Designing a nanobody against Legionellales thioredoxin

The target, thioredoxin from Legionellales: MLFLTESNFDEVVHSTECLLIEFSAAWCGPCKAYEQVLAACEKAFPNFTFAQIDIEEEFGLAEEFQVRSVPATMIIRNSVVVCMETGALTQSALTELLEQASLLDVSQLPR

The starting nanobody, numbered sequentially along its chain: DVQLVESGGGLVQPGGSLRLSCAASESISDIPLVAWYRQGPGEQRELVAVISSKGRTFYADSVKGRFTISRDNAKNMVYLLMSNLRPEDTAVYYCNRFGEDPWGQGTQVTVSS

Here is the predicted structure of the unmutated complex.
Amino acid sequence: MLFLTESNFDEVVHSTECLLIEFSAAWCGPCKAYEQVLAACEKAFPNFTFAQIDIEEEFGLAEEFQVRSVPATMIIRNSVVVCMETGALTQSALTELLEQASLLDVSQLPR
Amino acid sequence: DVQLVESGGGLVQPGGSLRLSCAASESISDIPLVAWYRQGPGEQRELVAVISSKGRTFYADSVKGRFTISRDNAKNMVYLLMSNLRPEDTAVYYCNRFGEDPWGQGTQVTVSS
Repeated sequence: MLFLTESNFDEVVHSTECLLIEFSAAWCGPCKAYEQVLAACEKAFPNFTFAQIDIEEEFGLAEEFQVRSVPATMIIRNSVVVCMETGALTQSALTELLEQASLLDVSQLPR
Repeated sequence: DVQLVESGGGLVQPGGSLRLSCAASESISDIPLVAWYRQGPGEQRELVAVISSKGRTFYADSVKGRFTISRDNAKNMVYLLMSNLRPEDTAVYYCNRFGEDPWGQGTQVTVSS
């Protein structure tokens, strides 16, 4: 899982077609359980890059997106934020969000 | 319980410009992401642009280079400046907090000669 910081956030967002970001913290018990859901969905959606922001180390990013509880999930498709959810999502809920995000039209952008 | 109200739509010629406004009932610093969506006739609502609480902007590919989203914290406003408008930009435009219910009435933009 890729770690995002203030220094690489914009580069990764602009260079990644399908990006899922988990906001987490080392003290977050529910984040550990959510890790299993993320791992299953990462395997099911190999076109998505899964990344993590540690809200303790990257409090500027957490403040900007007003992440006040962890875990939280943000999905970015072609440099556009398309989803922002708080709480540990069930695998079925996260799968539905990833499927919806995958249906966005990307016909014009080769890499 | 923040309410967002759209305005500024109208009839414009192709190549023209129009600025849409999104008025918030509360401080926009309490809204981490404000988005503009649009829905053309018989089409699904699609995301157009997003702006973060610190002014970071995100655009759909179909509008990059033509549309600019901005915010004015003093006025609790978010704007969408649309330039070089095309007939395919004809739609009802909505501003919203990532598709949260309820949606506003929207503002109609019609691009026609």

No experiment stands behind these structures or binding outcomes; all are predictions.

Mutant 1. The nanobody's CDR2 received the swap Ser52 to Lys, and predicted affinity decreased. Serine had rested against the target's Glu64 and hydrogen-bonded to it, whereas the mutant could not be placed reliably. Lysine might seem a natural partner for glutamate, but its long side chain probably lacked room. The starting design remained the parent sequence.

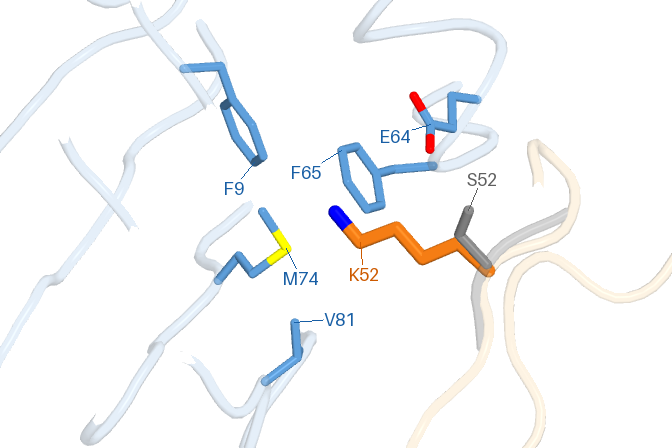
Ser52 to Lys is overlaid on the earlier pose near target Glu64 and Phe65, with the old side chain gray, the new one orange and target residues blue. Dashes in these pictures mark polar contacts in a single prediction; the text counts only contacts that most of the models share.

Mutant 2. Pro32 to Asn, in CDR1, came out behind in the prediction. Proline had lain against the target's Phe65 and Gln66; with asparagine, the binding geometry became uncertain. The rigid, nonpolar ring may have both shaped the loop and suited its aromatic neighbor, and it was retained.

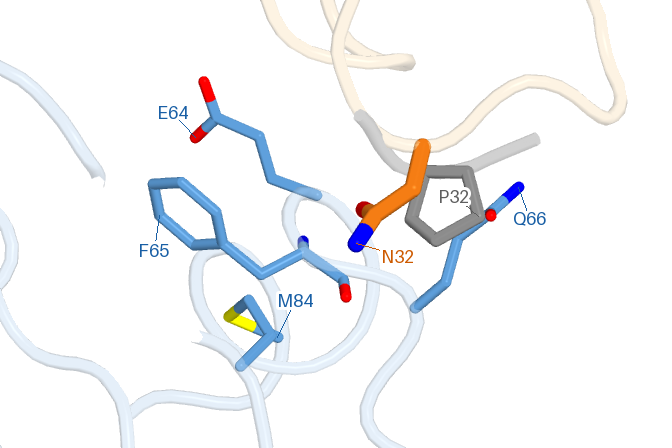
Pro32 to Asn is shown beside target Phe65 and Gln66.

Mutant 3. Two CDR1 swaps, Asp30 to Asn and Leu33 to Ile, were together predicted to impair binding. Asp30 had only grazed the target's Gln66, while Leu33 had leaned on its Phe65. No dependable complex emerged, and the effect of losing a charge could not be separated from that of reshaping a hydrophobic side chain. Both swaps were dropped.

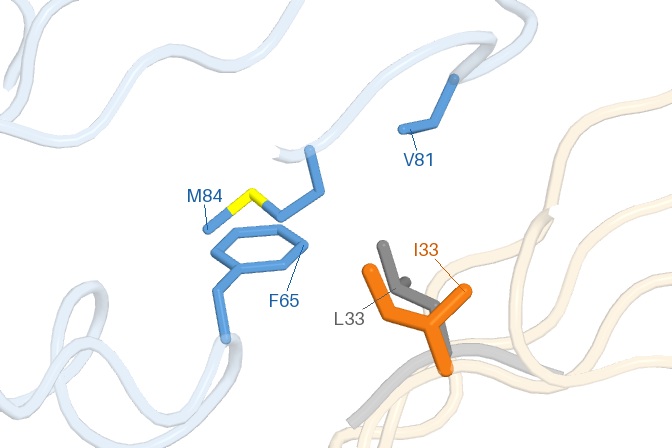
Leu33 to Ile is superimposed on the earlier pose, with target Phe65, Val81 and Met84.

Mutant 4. With Arg56 to Lys in CDR2, computed binding went down. Arginine had formed salt bridges with the target's Asp10 and Glu64 while lying against Phe9. Lysine preserved the charge but gave no convincing model, suggesting that arginine's reach and broad, flat guanidinium group mattered too. Arginine stayed.

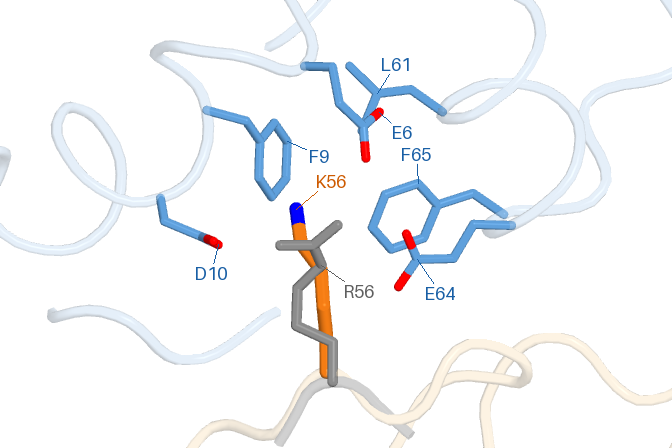
Arg56 to Lys is laid onto the earlier pose near target Phe9, Asp10 and Glu64.

Mutant 5. Phe58 to Lys, also in CDR2, was inferior by the score and was discarded. The ring had nestled against the target's Phe65, Ser79 and Val81. The mutant had no trustworthy placement, plausibly because a charged side chain is costly to bury against a largely nonpolar surface.

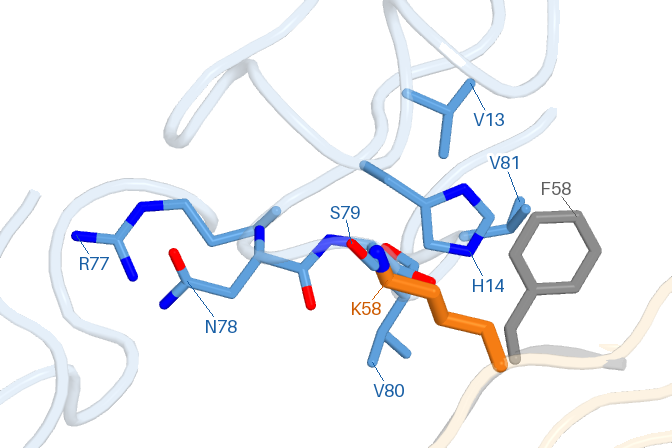
Phe58 to Lys is overlaid on the earlier pose beside target Ser79, Val80 and Val81.

Mutant 6. In CDR3, Phe98 to Arg decreased predicted affinity. Phenylalanine had covered a hydrophobic stretch of target strand comprising Val81, Val82, Cys83 and Met84. With arginine the complex was poorly defined, consistent with a charge being unwelcome there. The parent sequence was unchanged.

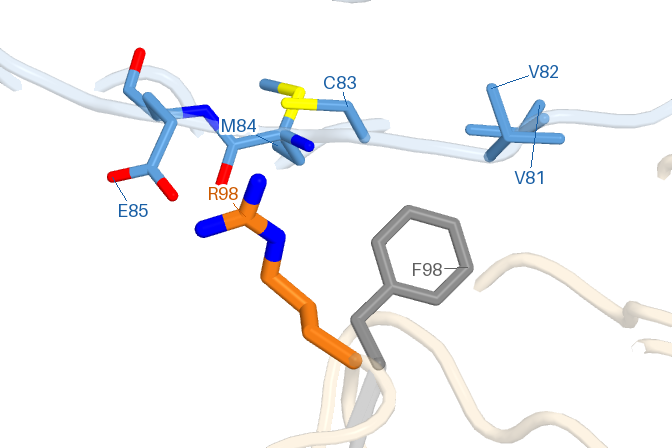
Phe98 to Arg is placed on the earlier pose along target Val81 through Glu85.

Mutant 7. The CDR1 swap Asp30 to Ser left computed binding about level. Both residues merely brushed the target's Gln66, so the negative charge seemed to contribute little in this parent sequence. The swap was not adopted.

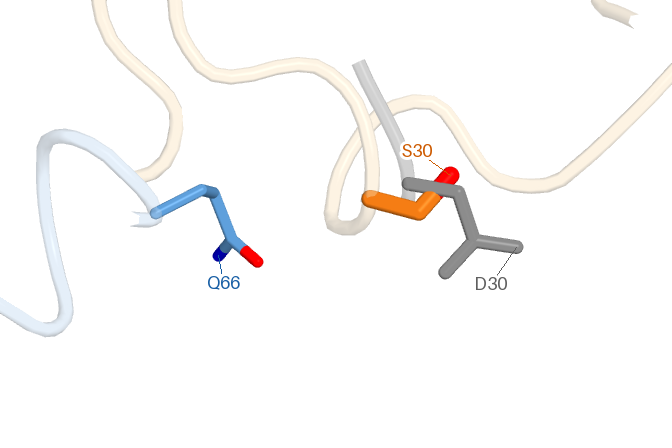
Asp30 to Ser is shown next to target Gln66.

Mutant 8. Phe58 to Ser in CDR2 came out behind in the prediction. Where the ring had met the target's Phe65, Ser79 and Val81, serine offered only a small polar group, and no reliable arrangement was found. Since this swap added no charge, the loss of hydrophobic bulk appeared harmful in itself. Phenylalanine was kept.

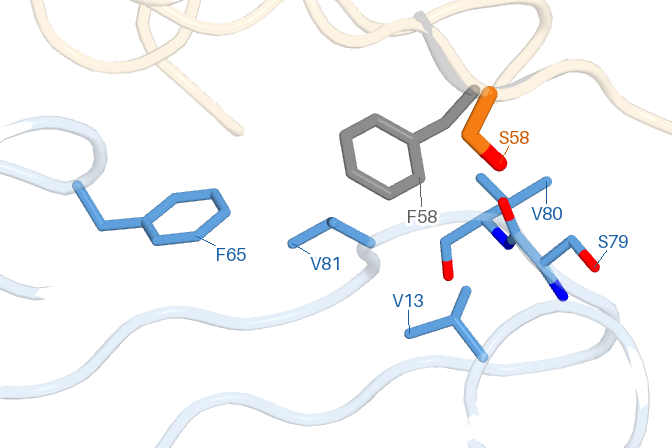
Phe58 to Ser is superimposed on the earlier pose near target Phe65, Ser79 and Val81.

Mutant 9. Ser52 to Met and Phe58 to Glu were combined in CDR2, and computed binding went down. The model was too uncertain to show what replaced serine's hydrogen bond to target Glu64 or the ring's contacts around target Phe65. Methionine may have crowded its site, and glutamate may have suited the nonpolar patch poorly, but neither was tested alone. Neither was kept.

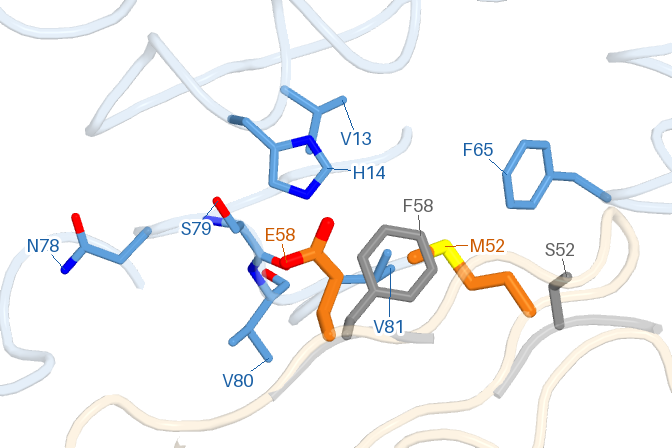
Ser52 to Met and Phe58 to Glu are laid onto the earlier pose, with target Val13, Phe65 and Val81.

Mutant 10. Tyr59 to Met, at the end of CDR2, was predicted to improve binding. Tyrosine had only skimmed the target's Asn78, Ser79 and Val80, and the slimmer, more flexible methionine did the same, so the contacts did not explain the gain. This mutant became the parent sequence.

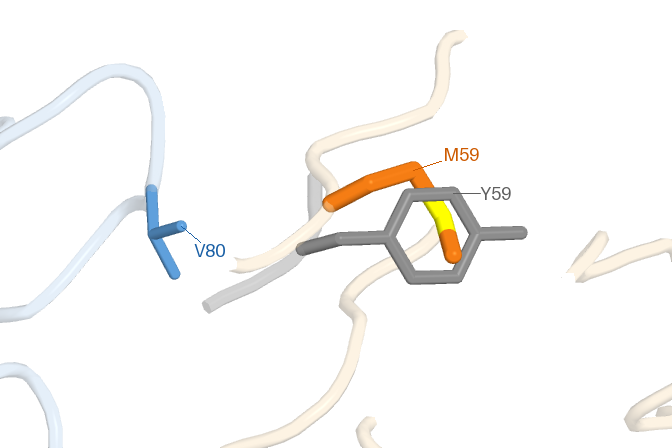
Tyr59 to Met is shown beside target Val80.

Mutant 11. After Asp30 to Gln in CDR1, predicted affinity was essentially unchanged. Glutamine kept the faint contact with the target's Gln66 and added an equally faint one with Arg68, apparently too little to matter. The parent sequence retained aspartate.

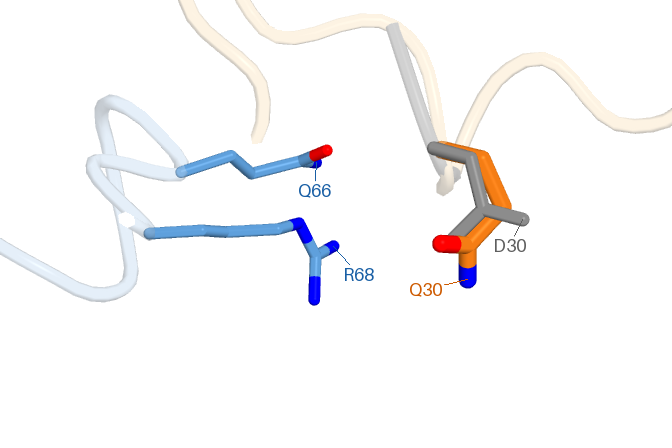
Asp30 to Gln appears with target Gln66 and Arg68.

Mutant 12. Phe98 to Leu in CDR3 came out far ahead in the prediction. In the current parent sequence, phenylalanine had lain along the target's Val81, Val82 and Cys83, and leucine met the same residues. Elsewhere, the nanobody's Phe58 gained contact with target Val80. Unlike arginine, leucine preserved the nonpolar character, and its smaller size may have let the surfaces settle together more snugly. Leu98 was carried forward with Met59.

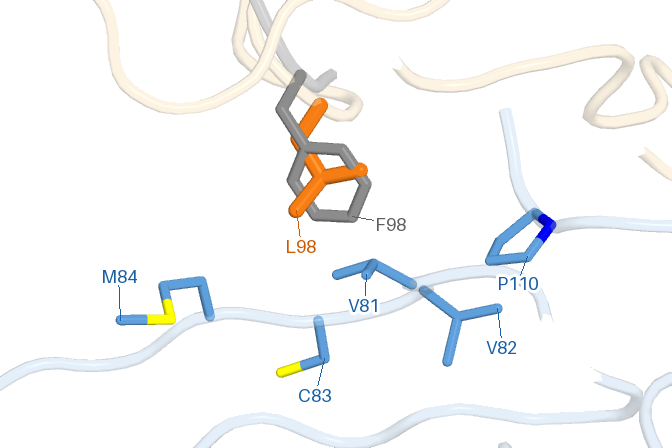
Phe98 to Leu is shown along target Val81, Val82, Cys83 and Met84.

Mutant 13. With Lys54 to Ser in CDR2, computed binding went down sharply. Lysine had rested against the target's Glu63 and Glu64, forming a salt bridge with the former. Serine touched Glu64 and hydrogen-bonded to it, but no longer reached Glu63. A neutral hydroxyl was probably a poor substitute for a positive charge beside this acidic helix, and lysine stayed.

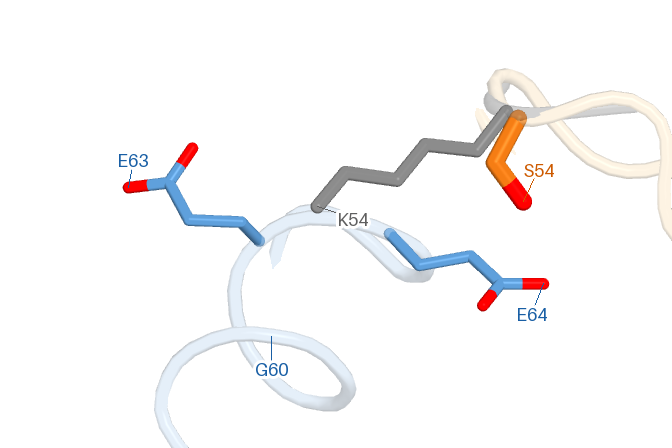
Lys54 to Ser is shown near target Gly60, Glu63 and Glu64.

Mutant 14. Ser52 to Ala in CDR2, paired with Asp101 to Gly in CDR3, was superior by the score. Alanine gave up serine's hydrogen bond to the target's Glu64 but fitted against both Glu64 and Phe65. The nanobody's Ser53 gained hydrogen bonds to the backbone of target Glu63 and Glu64, and its Leu33 reached target Met84, although its Arg56 lost the salt bridge to Glu64. Position 101 made no lasting contact before or after. Alanine may have let CDR2 sit closer to the helix, but an indirect effect of glycine could not be excluded. Both swaps entered the parent sequence.

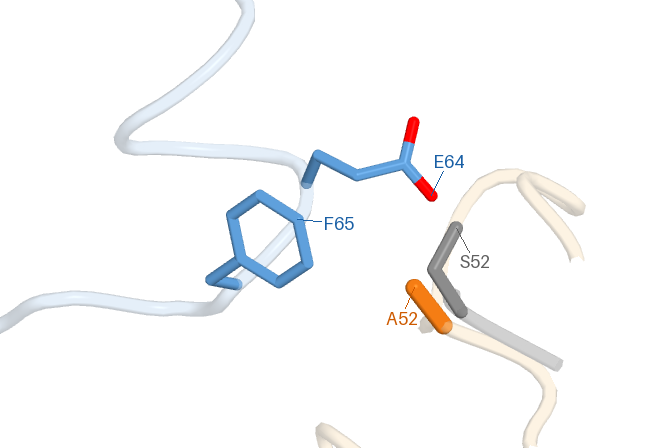
Ser52 to Ala appears beside target Glu64 and Phe65.

Mutant 15. The CDR1 pair Ser29 to Asn and Leu33 to Ile greatly decreased predicted affinity. Position 29 kept its backbone hydrogen bond to the target's Gln66. Isoleucine still touched target Phe65 but lost leucine's contact with Met84, and the nanobody's Pro32 slipped off Phe65. Branching nearer the backbone may have disturbed the loop's fit, as in mutant 3, though isoleucine was never tested alone. The pair was discarded.

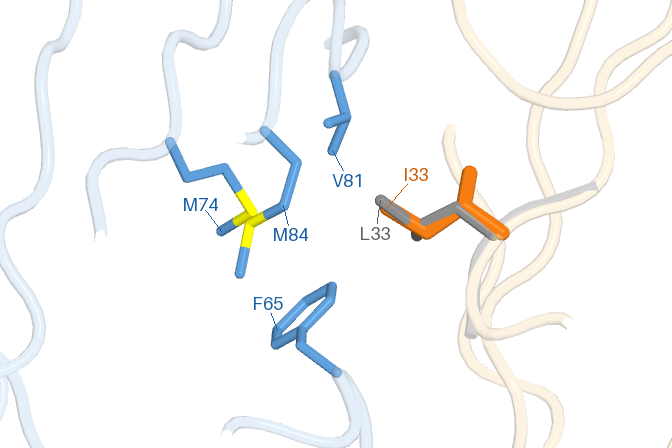
Leu33 to Ile is shown among target Phe65, Met74, Val81 and Met84.

Mutant 16. Phe58 to Pro in CDR2 was predicted to impair binding severely. By now the ring lay against the target's Phe9, Val13, Phe65, Ser79, Val80 and Val81, and without it no credible complex was obtained. Proline probably could not fill that space and may also have distorted the backbone. The parent sequence stood.

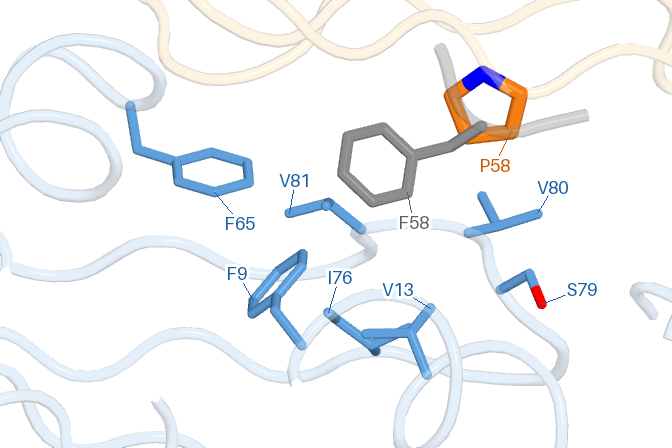
Phe58 to Pro is shown with target Phe9, Val13, Phe65 and Val81.

Mutant 17. Ser53 to Asp, another CDR2 swap, was inferior by the score. Aspartate kept the backbone-to-backbone bond with the target's Glu64 and added a hydrogen bond to Gln66, but serine's side-chain bonds to the backbone of Glu63 and Glu64 disappeared. Losing a hydrogen-bond donor and bringing negative charge near these glutamates likely outweighed the new bond. Serine was retained.

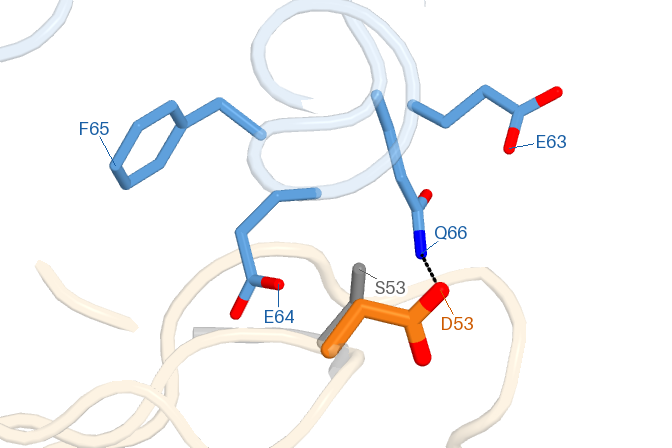
Ser53 to Asp appears alongside target Glu63, Glu64, Phe65 and Gln66.

Mutant 18. Arg56 to Phe in CDR2 came out far behind in the prediction. In this parent sequence, arginine had formed salt bridges with the target's Glu6 and Asp10 and lain against Phe9 and Glu64. The mutant's position on the target was uncertain. An aromatic ring might have suited Phe9, but it presumably could not replace the charge pairing, and the swap was dropped.

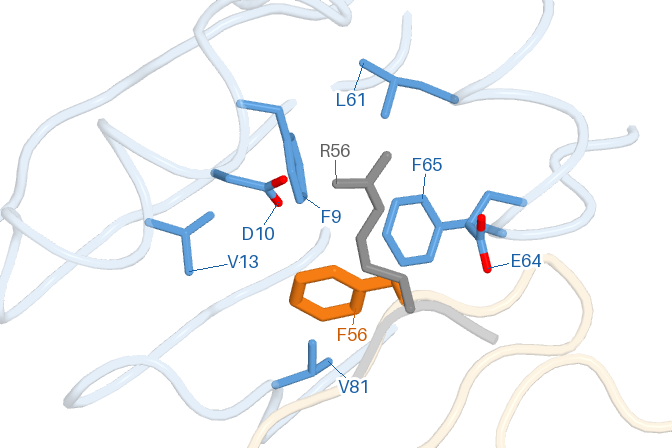
Arg56 to Phe is overlaid on the earlier pose near target Phe9, Asp10 and Glu64.

The best design was mutant 14, which carried Ser52 to Ala, Tyr59 to Met, Phe98 to Leu and Asp101 to Gly. It came out far ahead of the starting nanobody in the prediction, with a confidently modelled interface.

Its sequence: DVQLVESGGGLVQPGGSLRLSCAASESISDIPLVAWYRQGPGEQRELVAVIASKGRTFMADSVKGRFTISRDNAKNMVYLLMSNLRPEDTAVYYCNRLGEGPWGQGTQVTVSS

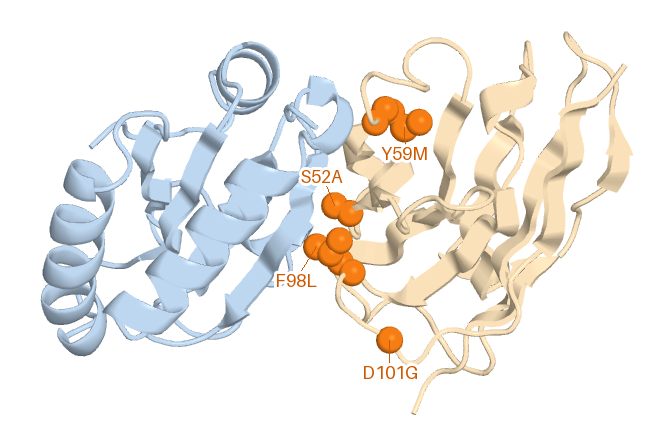
The whole final complex is shown with the target pale blue, the nanobody pale orange and the side chains that differ from the start as orange spheres.

Overall, the predictions favored a binder that covered the target's nonpolar surface with hydrophobic side chains of suitable shape. The nanobody's Phe58 occupied the patch around target Phe9, Val13, Phe65 and Val81, and every replacement came out behind. Along the target strand from Val81 to Cys83, binder position 98 favored leucine over phenylalanine and disfavored arginine. The binder's Pro32 and Leu33 covered target Phe65, while its framework Leu47, never varied, met target Val80 and Val82.

Against the target's acidic residues, the predictions favored positive charge and hydrogen-bond donors in CDR2: arginine specifically at 56, lysine at 54 and serine at 53. The Lys54 salt bridge was absent from the final model, so its precise role remained uncertain. Position 52 appeared to need a small side chain, though alanine was tested only alongside Gly101. Met59 was favored without a clear structural reason. Binder position 30 tolerated serine and glutamine in earlier parent sequences, although Asp30 paired with target Arg68 in the final model.

On the binder, the predictions argued against charge at 58 or 98, bulk at 52, an acid at 53, and the loss of Pro32, Lys54 or Arg56. Even the conservative Leu33 to Ile warranted caution, since computed binding went down in both mutants that carried it.